The target is a MafI family immunity protein from Xanthomonas: MSEVNKTFAKVIANFCNFLEFSDAKVVDQDAAVQMMEQLAFELQELPDIERVLLCSDLVSESLNYEGEVADFVKNLPSSLGLNE

The starting antibody Fv, numbered sequentially along each chain, is: VH: QVQLVQSGAEVKKPGASVKVSCKASGYNFNILVISWVRQAPGQGIEWMGWIEAHKGKTNYAQKVQGRVTMTTDRSTSTAYMDLRSLRSDDTAVYYCARESNLGGYFSLGPLGLPVWGQGTTVTVSS VL: DVVMTQSPLSLPVTLGQPASISCRSSQSLVDSRGINLLNWFQQRPGQSPRRLIYKASNRASGVPDRFSGSGSGTDFTLKISRVEAEDVGFYYCMQDLQLPFTFGGGTKVEIK

Predicted structure:
């Protein structure tokens, strides 16, 4: 498993966590959704093999979190429309 | 912020067709999902379908299936709704509205149609 | 199709007093994560609808805090804590859990 792919999963998870869990006073929720839509669009353009590998790395990355945040990261493949 | 500007009012006879445009600005058009809804005079709001701007994938409400075609022109950032075989009960204000195509599993989607066009009045009368 | 039923159909209110609008769905609006996919819109006279509340209780950006949403499952409420003159118009609930998206019949709020 590529170190680059693991790093991308960490970066994606960290940015998504920031967008999802920030207080509305820090990040406007409509703006957060717009950024997440753009992220989902770009990731859905990945070749199938790379997209599957990213999804696996995101699920693995969820083990580095606890509670609600871990559940959110674990389900990022589904939430970003990558499971197809 | 995304803005949606629609084409002007139309008057049509029964049996004709109408094509309403919805020009988007202030956002990357390719990542938009555009819903079309309509509101008949003195009546509620009816969802007609949506189109993904990038792939052109559509989903039409059963009630208008077979009479509606939704398309996009990515070079002009414009979505279109073409309704054929018009009847008097198609008289309504037609709106485009953006929606999220994110999975509904998390708090970031769906968004409940956050941005609407100004509406296009279509009158079908003999 | 999910049927959305609003009450009352007409709601005359006194300025400065609270108002409450009910929306009931024919089936649960709870998604697989336990989120209620119920939204509220305001339509002022001559204008397009404006999102007020999404996911049952979240105020949209720019919506005054006198508006609040509550409820779960099949029963939802929009409240205006102190009605102002600018709140006149129609209010609609909408579900976006499943296609086709469906709206309530609307509630007309007017100053008596």
């Amino acid at each position: 498993m590529s170190e680059v792919n693991k790093t991308f999963a960490k970066v994606i998870a960290n940015f998504c966590n920031f967008l999802e869990f920030s207080d509305a006073k820090v990040v406007d929720q409509d703006a957060a959704v717009q950024m997440m839509e753009q992220l989902a669009f770009e990731l859905q353009e990945l070749p199938d093999i790379e997209r599957v590998l990213l999804c696996s790395d995101l699920v693995s990355e969820s083990l580095n979190y606890e509670g609600e945040v871990a559940d959110f990261v674990k389900n990022l493949p589904s939430s970003l429309g990558l499971n197809e | 912020q995304v803005q949606l500007v629609q084409s002007g009012a139309e008057v049509k006879k029964p049996g004709a067709s109408v094509k309403v445009s919805c020009k988007a600005s202030g956002y990357n058009f390719n990542i938009l999902v555009i819903s079309w809804v309509r509101q008949a005079p003195g009546q509620g709001i009816e969802w007609m379908g949506w189109i993904e701007a990038h792939k052109g994938k559509t989903n039409y409400a059963q009630k208008v299936q077979g009479r509606v075609t939704m398309t996009t022109d990515r070079s002009t950032s414009t979505a279109y709704m073409d309704l054929r075989s018009l009847r008097s009960d198609d008289t309504a204000v037609y709106y485009c509205a953006r929606e999220s195509n994110l999975g509904g599993y998390f708090s970031l989607g769906p968004l409940g149609l956050p941005v609407w066009g100004q509406g296009t009045t279509v009158t079908v009368s003999s | 199709d999910v049927v959305m039923t609003q009450s009352p159909l007409s709601l005359p209110v006194t300025l400065g007093q609270p108002a409450s609008i009910s929306c009931r769905s024919s089936q649960s609006l709870v998604d697989s994560r336990g989120i209620n996919l119920l939204n509220w819109f305001q339509q002022r006279p001559g204008q397009s609808p404006r999102r007020l509340i999404y996911k049952a209780s979240n105020r949209a950006s720019g919506v005054p805090d006198r508006f609040s949403g509550s409820g779960s499952g099949t029963d939802f409420t929009l409240k205006i804590s102190r009605v102002e003159a600018e709140d006149v118009g129609f209010y609609y609930c909408m579900q976006d859990l499943q296609l086709p998206f469906t709206f309530g019949g609307g509630t007309k709020v007017e100053i008596k």

All structures and changes in binding described here are computational predictions, not measurements.

What does heavy L111A do to the starting design?

Result: It is predicted to be neutral. Leu111, in CDR-H3, rests against target Val33, and the shorter alanine loses that contact. Heavy His54 and Asn101 gain hydrogen bonds to the target, which may compensate. The starting design stays.

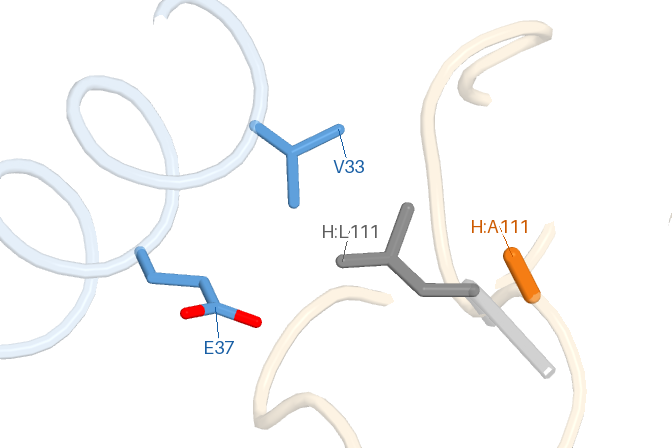
Heavy L111A near target Val33 and Glu37, with the old side chain gray, the new one orange and target residues blue. These views use one predicted model apiece and draw its polar contacts as dashes; the discussion ignores those that don't recur across predictions.

How does heavy F106L/L111T fare?

Result: Computed binding is about unchanged, and neither mutation is kept. Leucine at 106 covers target Phe72 and Ser79 as phenylalanine does, suggesting that an aliphatic group can serve here. Thr111, like alanine, loses target Val33.

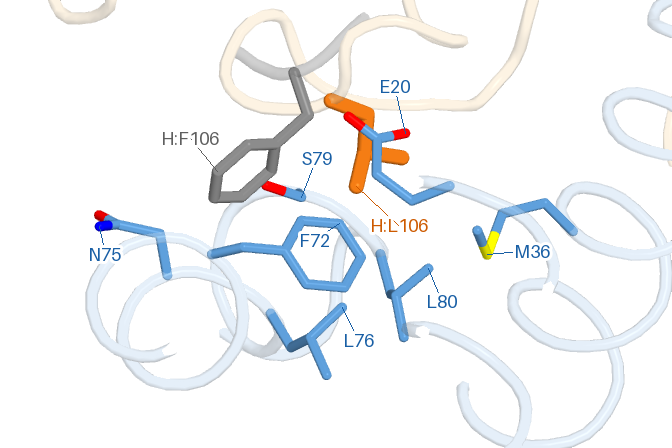
Heavy F106L with target residues including Phe72 and Ser79.

What happens with heavy L102Q/light Y54W?

Result: This variant is predicted to be neutral and is set aside. Heavy Leu102 lies against target Val33, Met36 and Glu37, whereas the polar glutamine only grazes Gln44. In the light framework, the larger Trp54 keeps tyrosine's contact with target Gln29 and adds Val33. The binder shifts, and loss and gain may cancel.

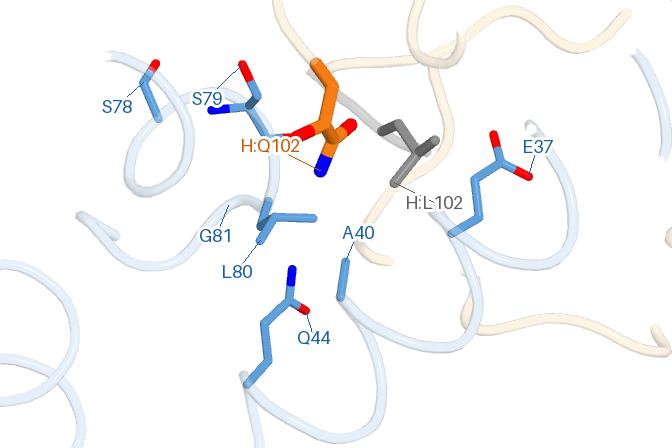
Heavy L102Q with target residues including Glu37, Ala40 and Gln44.

What is the effect of heavy L108F with light Y54R/N58Y?

Result: Computed binding goes up, making this the best design so far. Heavy Leu108 contacts target Ala32, Val33 and Met36. With the binder repositioned, phenylalanine keeps Met36 and reaches Phe72, Leu76, Ser79 and Leu80, a largely hydrophobic patch suited to a ring. Light Arg54 trades tyrosine's contact with target Gln29 for a glancing one with Val33, and light Tyr58, in CDR-L2, loses asparagine's faint touch on Gln29. No mutation can be credited alone.

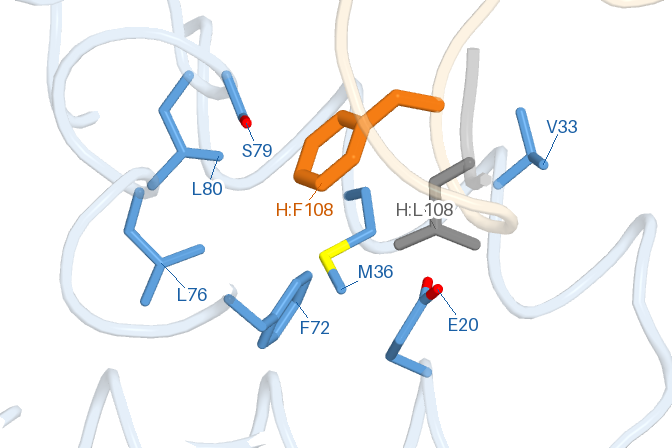
Heavy L108F with target residues including Met36, Phe72, Leu76 and Leu80.

With those mutations in place, what does heavy G103P do?

Result: The prediction is neutral, so glycine stays. The backbone of Gly103 hydrogen-bonds to target Ser79. Proline loses that bond and instead sits against target Leu80 and Gly81 as the binder shifts, apparently an even trade.

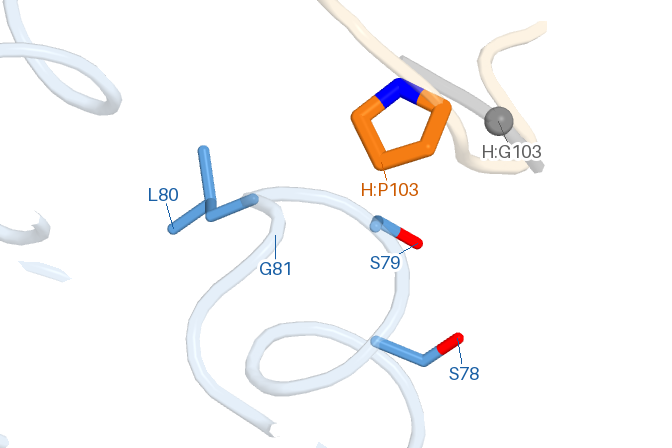
Heavy G103P beside target Ser78, Ser79, Leu80 and Gly81.

How does heavy N30V, in CDR-H1, compare?

Result: Computed binding holds level, and the mutation is dropped. Asparagine and valine both lean on target Phe41, so this contact seems not to need a polar group.

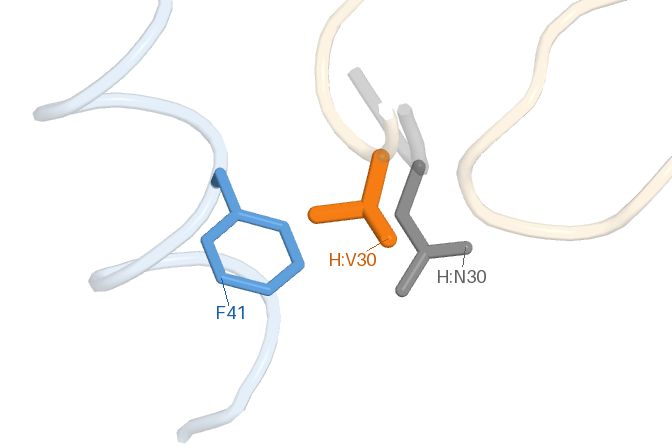
Heavy N30V beside target Phe41.

What follows from heavy R98H/light Y58V?

Result: The pair is predicted to be deleterious and is discarded. Heavy Arg98 forms a salt bridge with target Glu37, which the shorter, mostly uncharged histidine is ill suited to replace. Light Tyr58 has no stable contact to lose, so the bridge is the likelier cause. However, the variant has no reliable modelled placement, and the mutations are not separated.

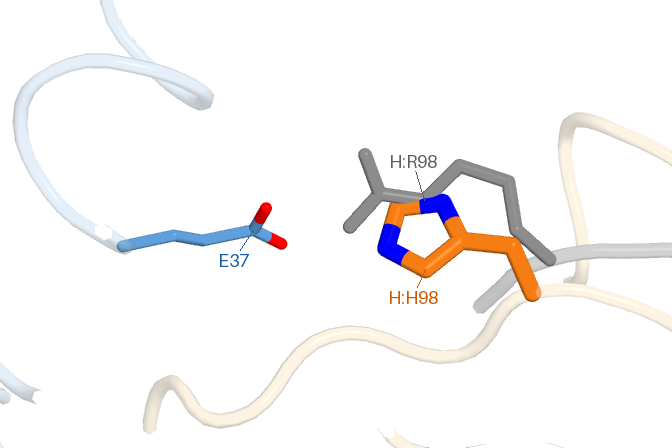
Heavy R98H with target Glu37.

What about heavy S100R?

Result: Computed binding goes down sharply, so serine stays. Ser100 hydrogen-bonds to target Glu37. Although arginine complements that charge, it may be too bulky for the site. This is an inference, since the variant cannot be placed with confidence.

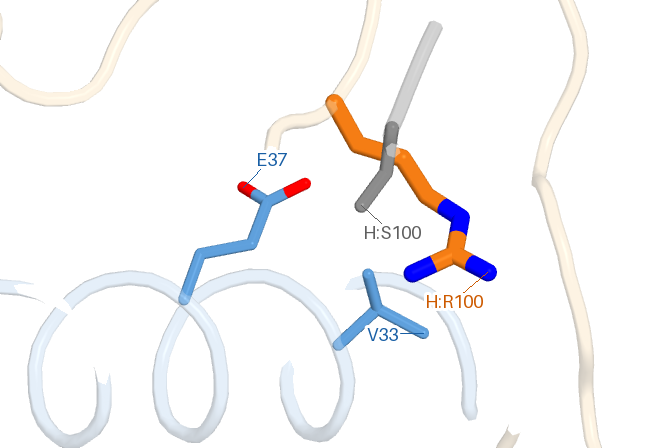
Heavy S100R with target Val33 and Glu37.

Does heavy S107K/light Y58W change anything?

Result: It is predicted to be neutral and is not adopted. Heavy Ser107 hydrogen-bonds to target Leu19 and Glu20 and touches Met36. Lysine loses Leu19 and Met36 but lies against Glu20, with hydrogen bonds involving the backbone and no salt bridge. Light Trp58 just brushes target Gln29, where tyrosine has no lasting contact.

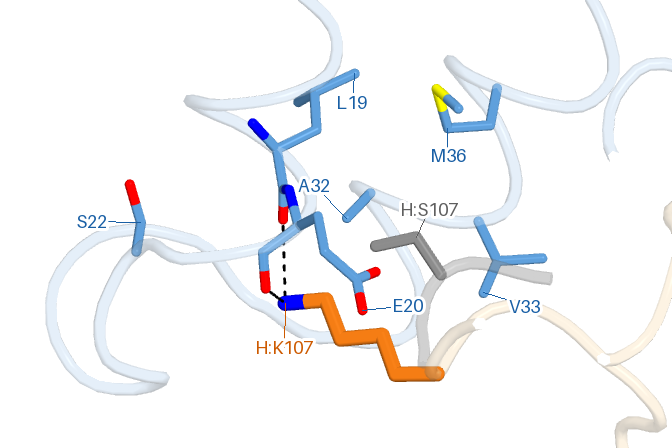
Heavy S107K with target residues including Leu19, Glu20 and Met36.

What happens when heavy G103P is paired with light D96N?

Result: Computed binding goes up greatly, and this becomes the best design so far. Proline replaces glycine's hydrogen bond to target Ser79 with packing on Ser79 and Leu80. The binder shifts, and heavy Tyr27 gains contact with target Glu37 and a hydrogen bond to Gln38.

Since G103P alone is neutral, light D96N appears to matter, by itself or together with the proline. Neither residue at this CDR-L3 position holds a target contact, so the contacts do not explain its role. Removing a negative charge may help against an acidic target.

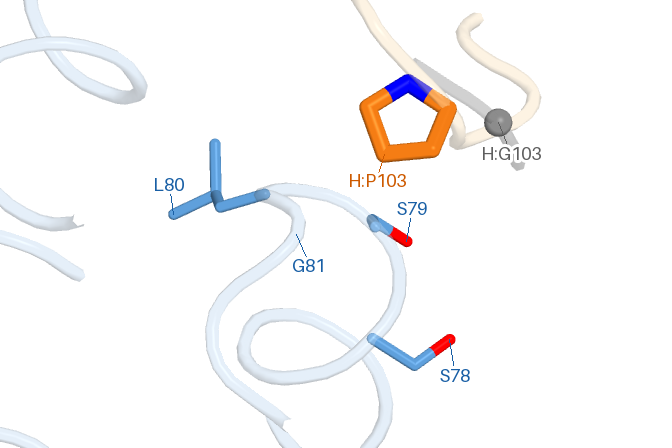
Heavy G103P with target Ser78, Ser79, Leu80 and Gly81.

What does heavy Y105P do to that design?

Result: It is predicted to be beneficial and joins the best design so far. Tyr105 has no persistent target contact at this stage, and proline only skims target Ser79, too little to explain the gain. Proline restricts the backbone and may steady CDR-H3 in its bound shape.

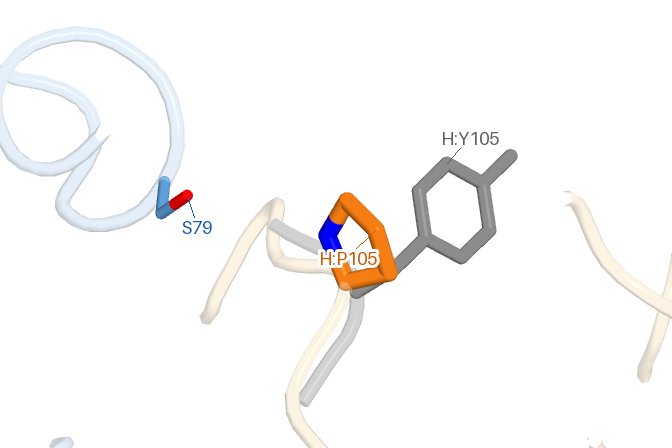
Heavy Y105P near target Ser79.

How does heavy S100K/G104R with light R54N fare?

Result: The variant is predicted to be strongly deleterious and is rejected. Heavy Lys100 loses serine's hydrogen bond to target Glu37, and heavy Arg104 loses glycine's backbone bond to target Ser79. Light Arg54 by now forms a salt bridge with target Asp30 and bonds to the Gln29 backbone, whereas asparagine offers only a hydrogen bond to Gln29. Any of these losses could contribute.

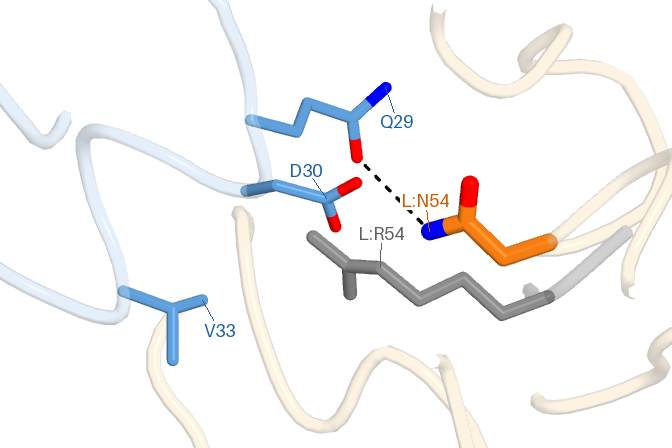
Light R54N with target Gln29, Asp30 and Val33.

What is the effect of heavy G104D alone?

Result: Computed binding goes down steeply, so glycine remains. The backbone bond to target Ser79 disappears, as does the salt bridge between light Arg33 and target Glu20. Both arginine and aspartate at 104 lose Ser79, which suggests that the loop needs glycine's small size or flexibility, whatever the replacement's charge.

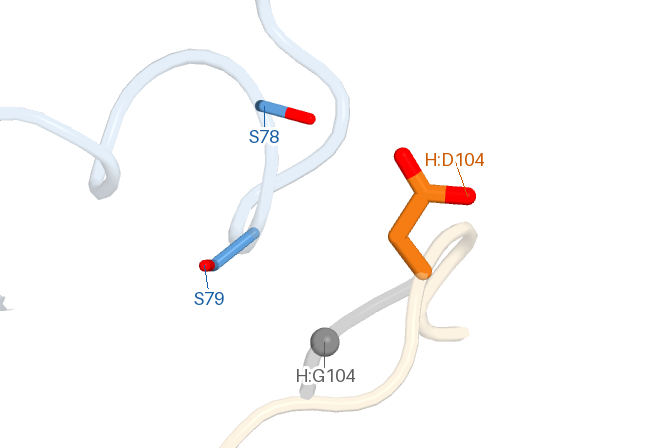
Heavy G104D beside target Ser78 and Ser79.

What happens if heavy F108L and light R54Y/Y58N restore the starting residues?

Result: The reversal is predicted to be highly deleterious and is not kept. In the current arrangement, heavy Phe108 spans target Leu19, Glu20, Gln29, Ala32, Val33 and Met36, and leucine gives up Glu20 and Gln29. Light Tyr54 touches target Gln29 but cannot replace arginine's salt bridge to Asp30. Light Tyr58 now hydrogen-bonds to target Asp28 and the Gln29 backbone, while the shorter asparagine hardly reaches Gln29. This supports the set without ranking its members.

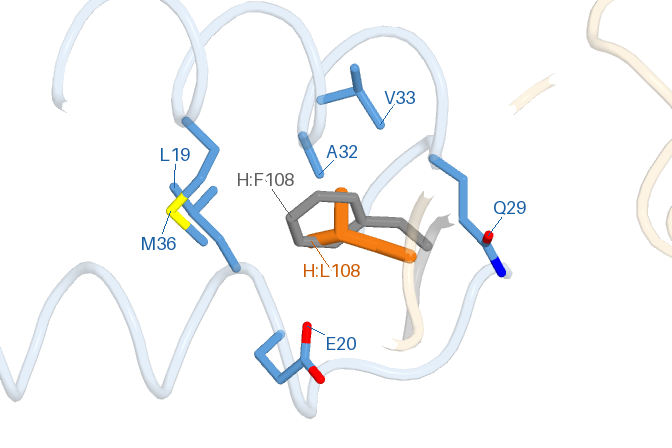
Heavy F108L with target residues including Leu19, Glu20, Gln29 and Met36.

How does heavy P103E compare?

Result: Computed binding goes down, and proline stays. Pro103 nestles against target Ser79, Leu80 and Gly81, while glutamate makes no lasting contact. A flexible, charged side chain probably suits this uncharged patch poorly.

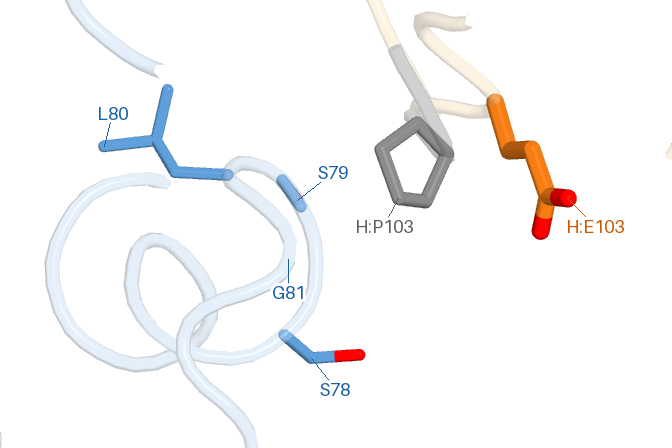
Heavy P103E beside target Ser78, Ser79, Leu80 and Gly81.

The best design overall carries heavy G103P/Y105P/L108F and light Y54R/N58Y/D96N. It has a confidently modelled interface and is predicted to bind far better than the start: VH: QVQLVQSGAEVKKPGASVKVSCKASGYNFNILVISWVRQAPGQGIEWMGWIEAHKGKTNYAQKVQGRVTMTTDRSTSTAYMDLRSLRSDDTAVYYCARESNLPGPFSFGPLGLPVWGQGTTVTVSS VL: DVVMTQSPLSLPVTLGQPASISCRSSQSLVDSRGINLLNWFQQRPGQSPRRLIRKASYRASGVPDRFSGSGSGTDFTLKISRVEAEDVGFYYCMQNLQLPFTFGGGTKVEIK

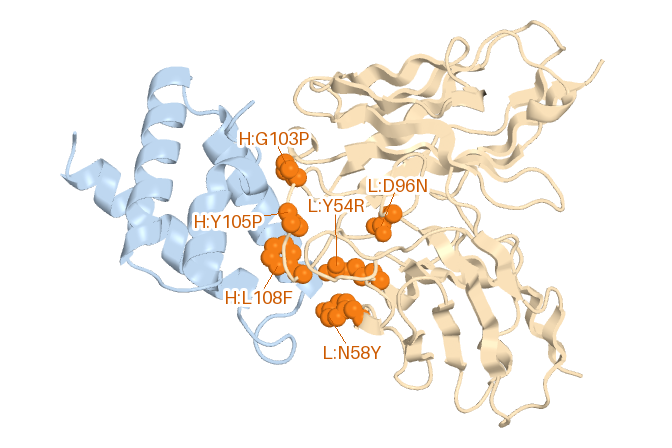
The final complex, with the target pale blue, the binder pale orange and side chains that differ from the start as orange spheres.

For this target, the predictions favor a hydrophobic CDR-H3 surrounded by partners for acidic residues. Heavy Leu102, Phe106 and Phe108 cover the surface around target Met36, with Phe106 reaching Phe72. Heavy Pro103 and Gly104 fit the target's Ser79 region, with proline preferred at heavy 105. Target Glu37 takes a salt bridge from heavy Arg98 and hydrogen bonds from heavy Tyr27 and the small Ser100. Target Asp30 pairs with light Arg51 and Arg54, Glu20 with light Arg33 and heavy Ser107, and Asp28 with light Tyr58. Uncharged asparagine is favored at light 96, at least alongside heavy Pro103.

Heavy 30, 106, 107 and 111 appear tolerant of the substitutions tried on earlier designs. The predictions argue against long basic side chains at heavy 100, glutamate at heavy 103, replacing heavy Gly104 and, less certainly, giving up the arginines at heavy 98 and light 54.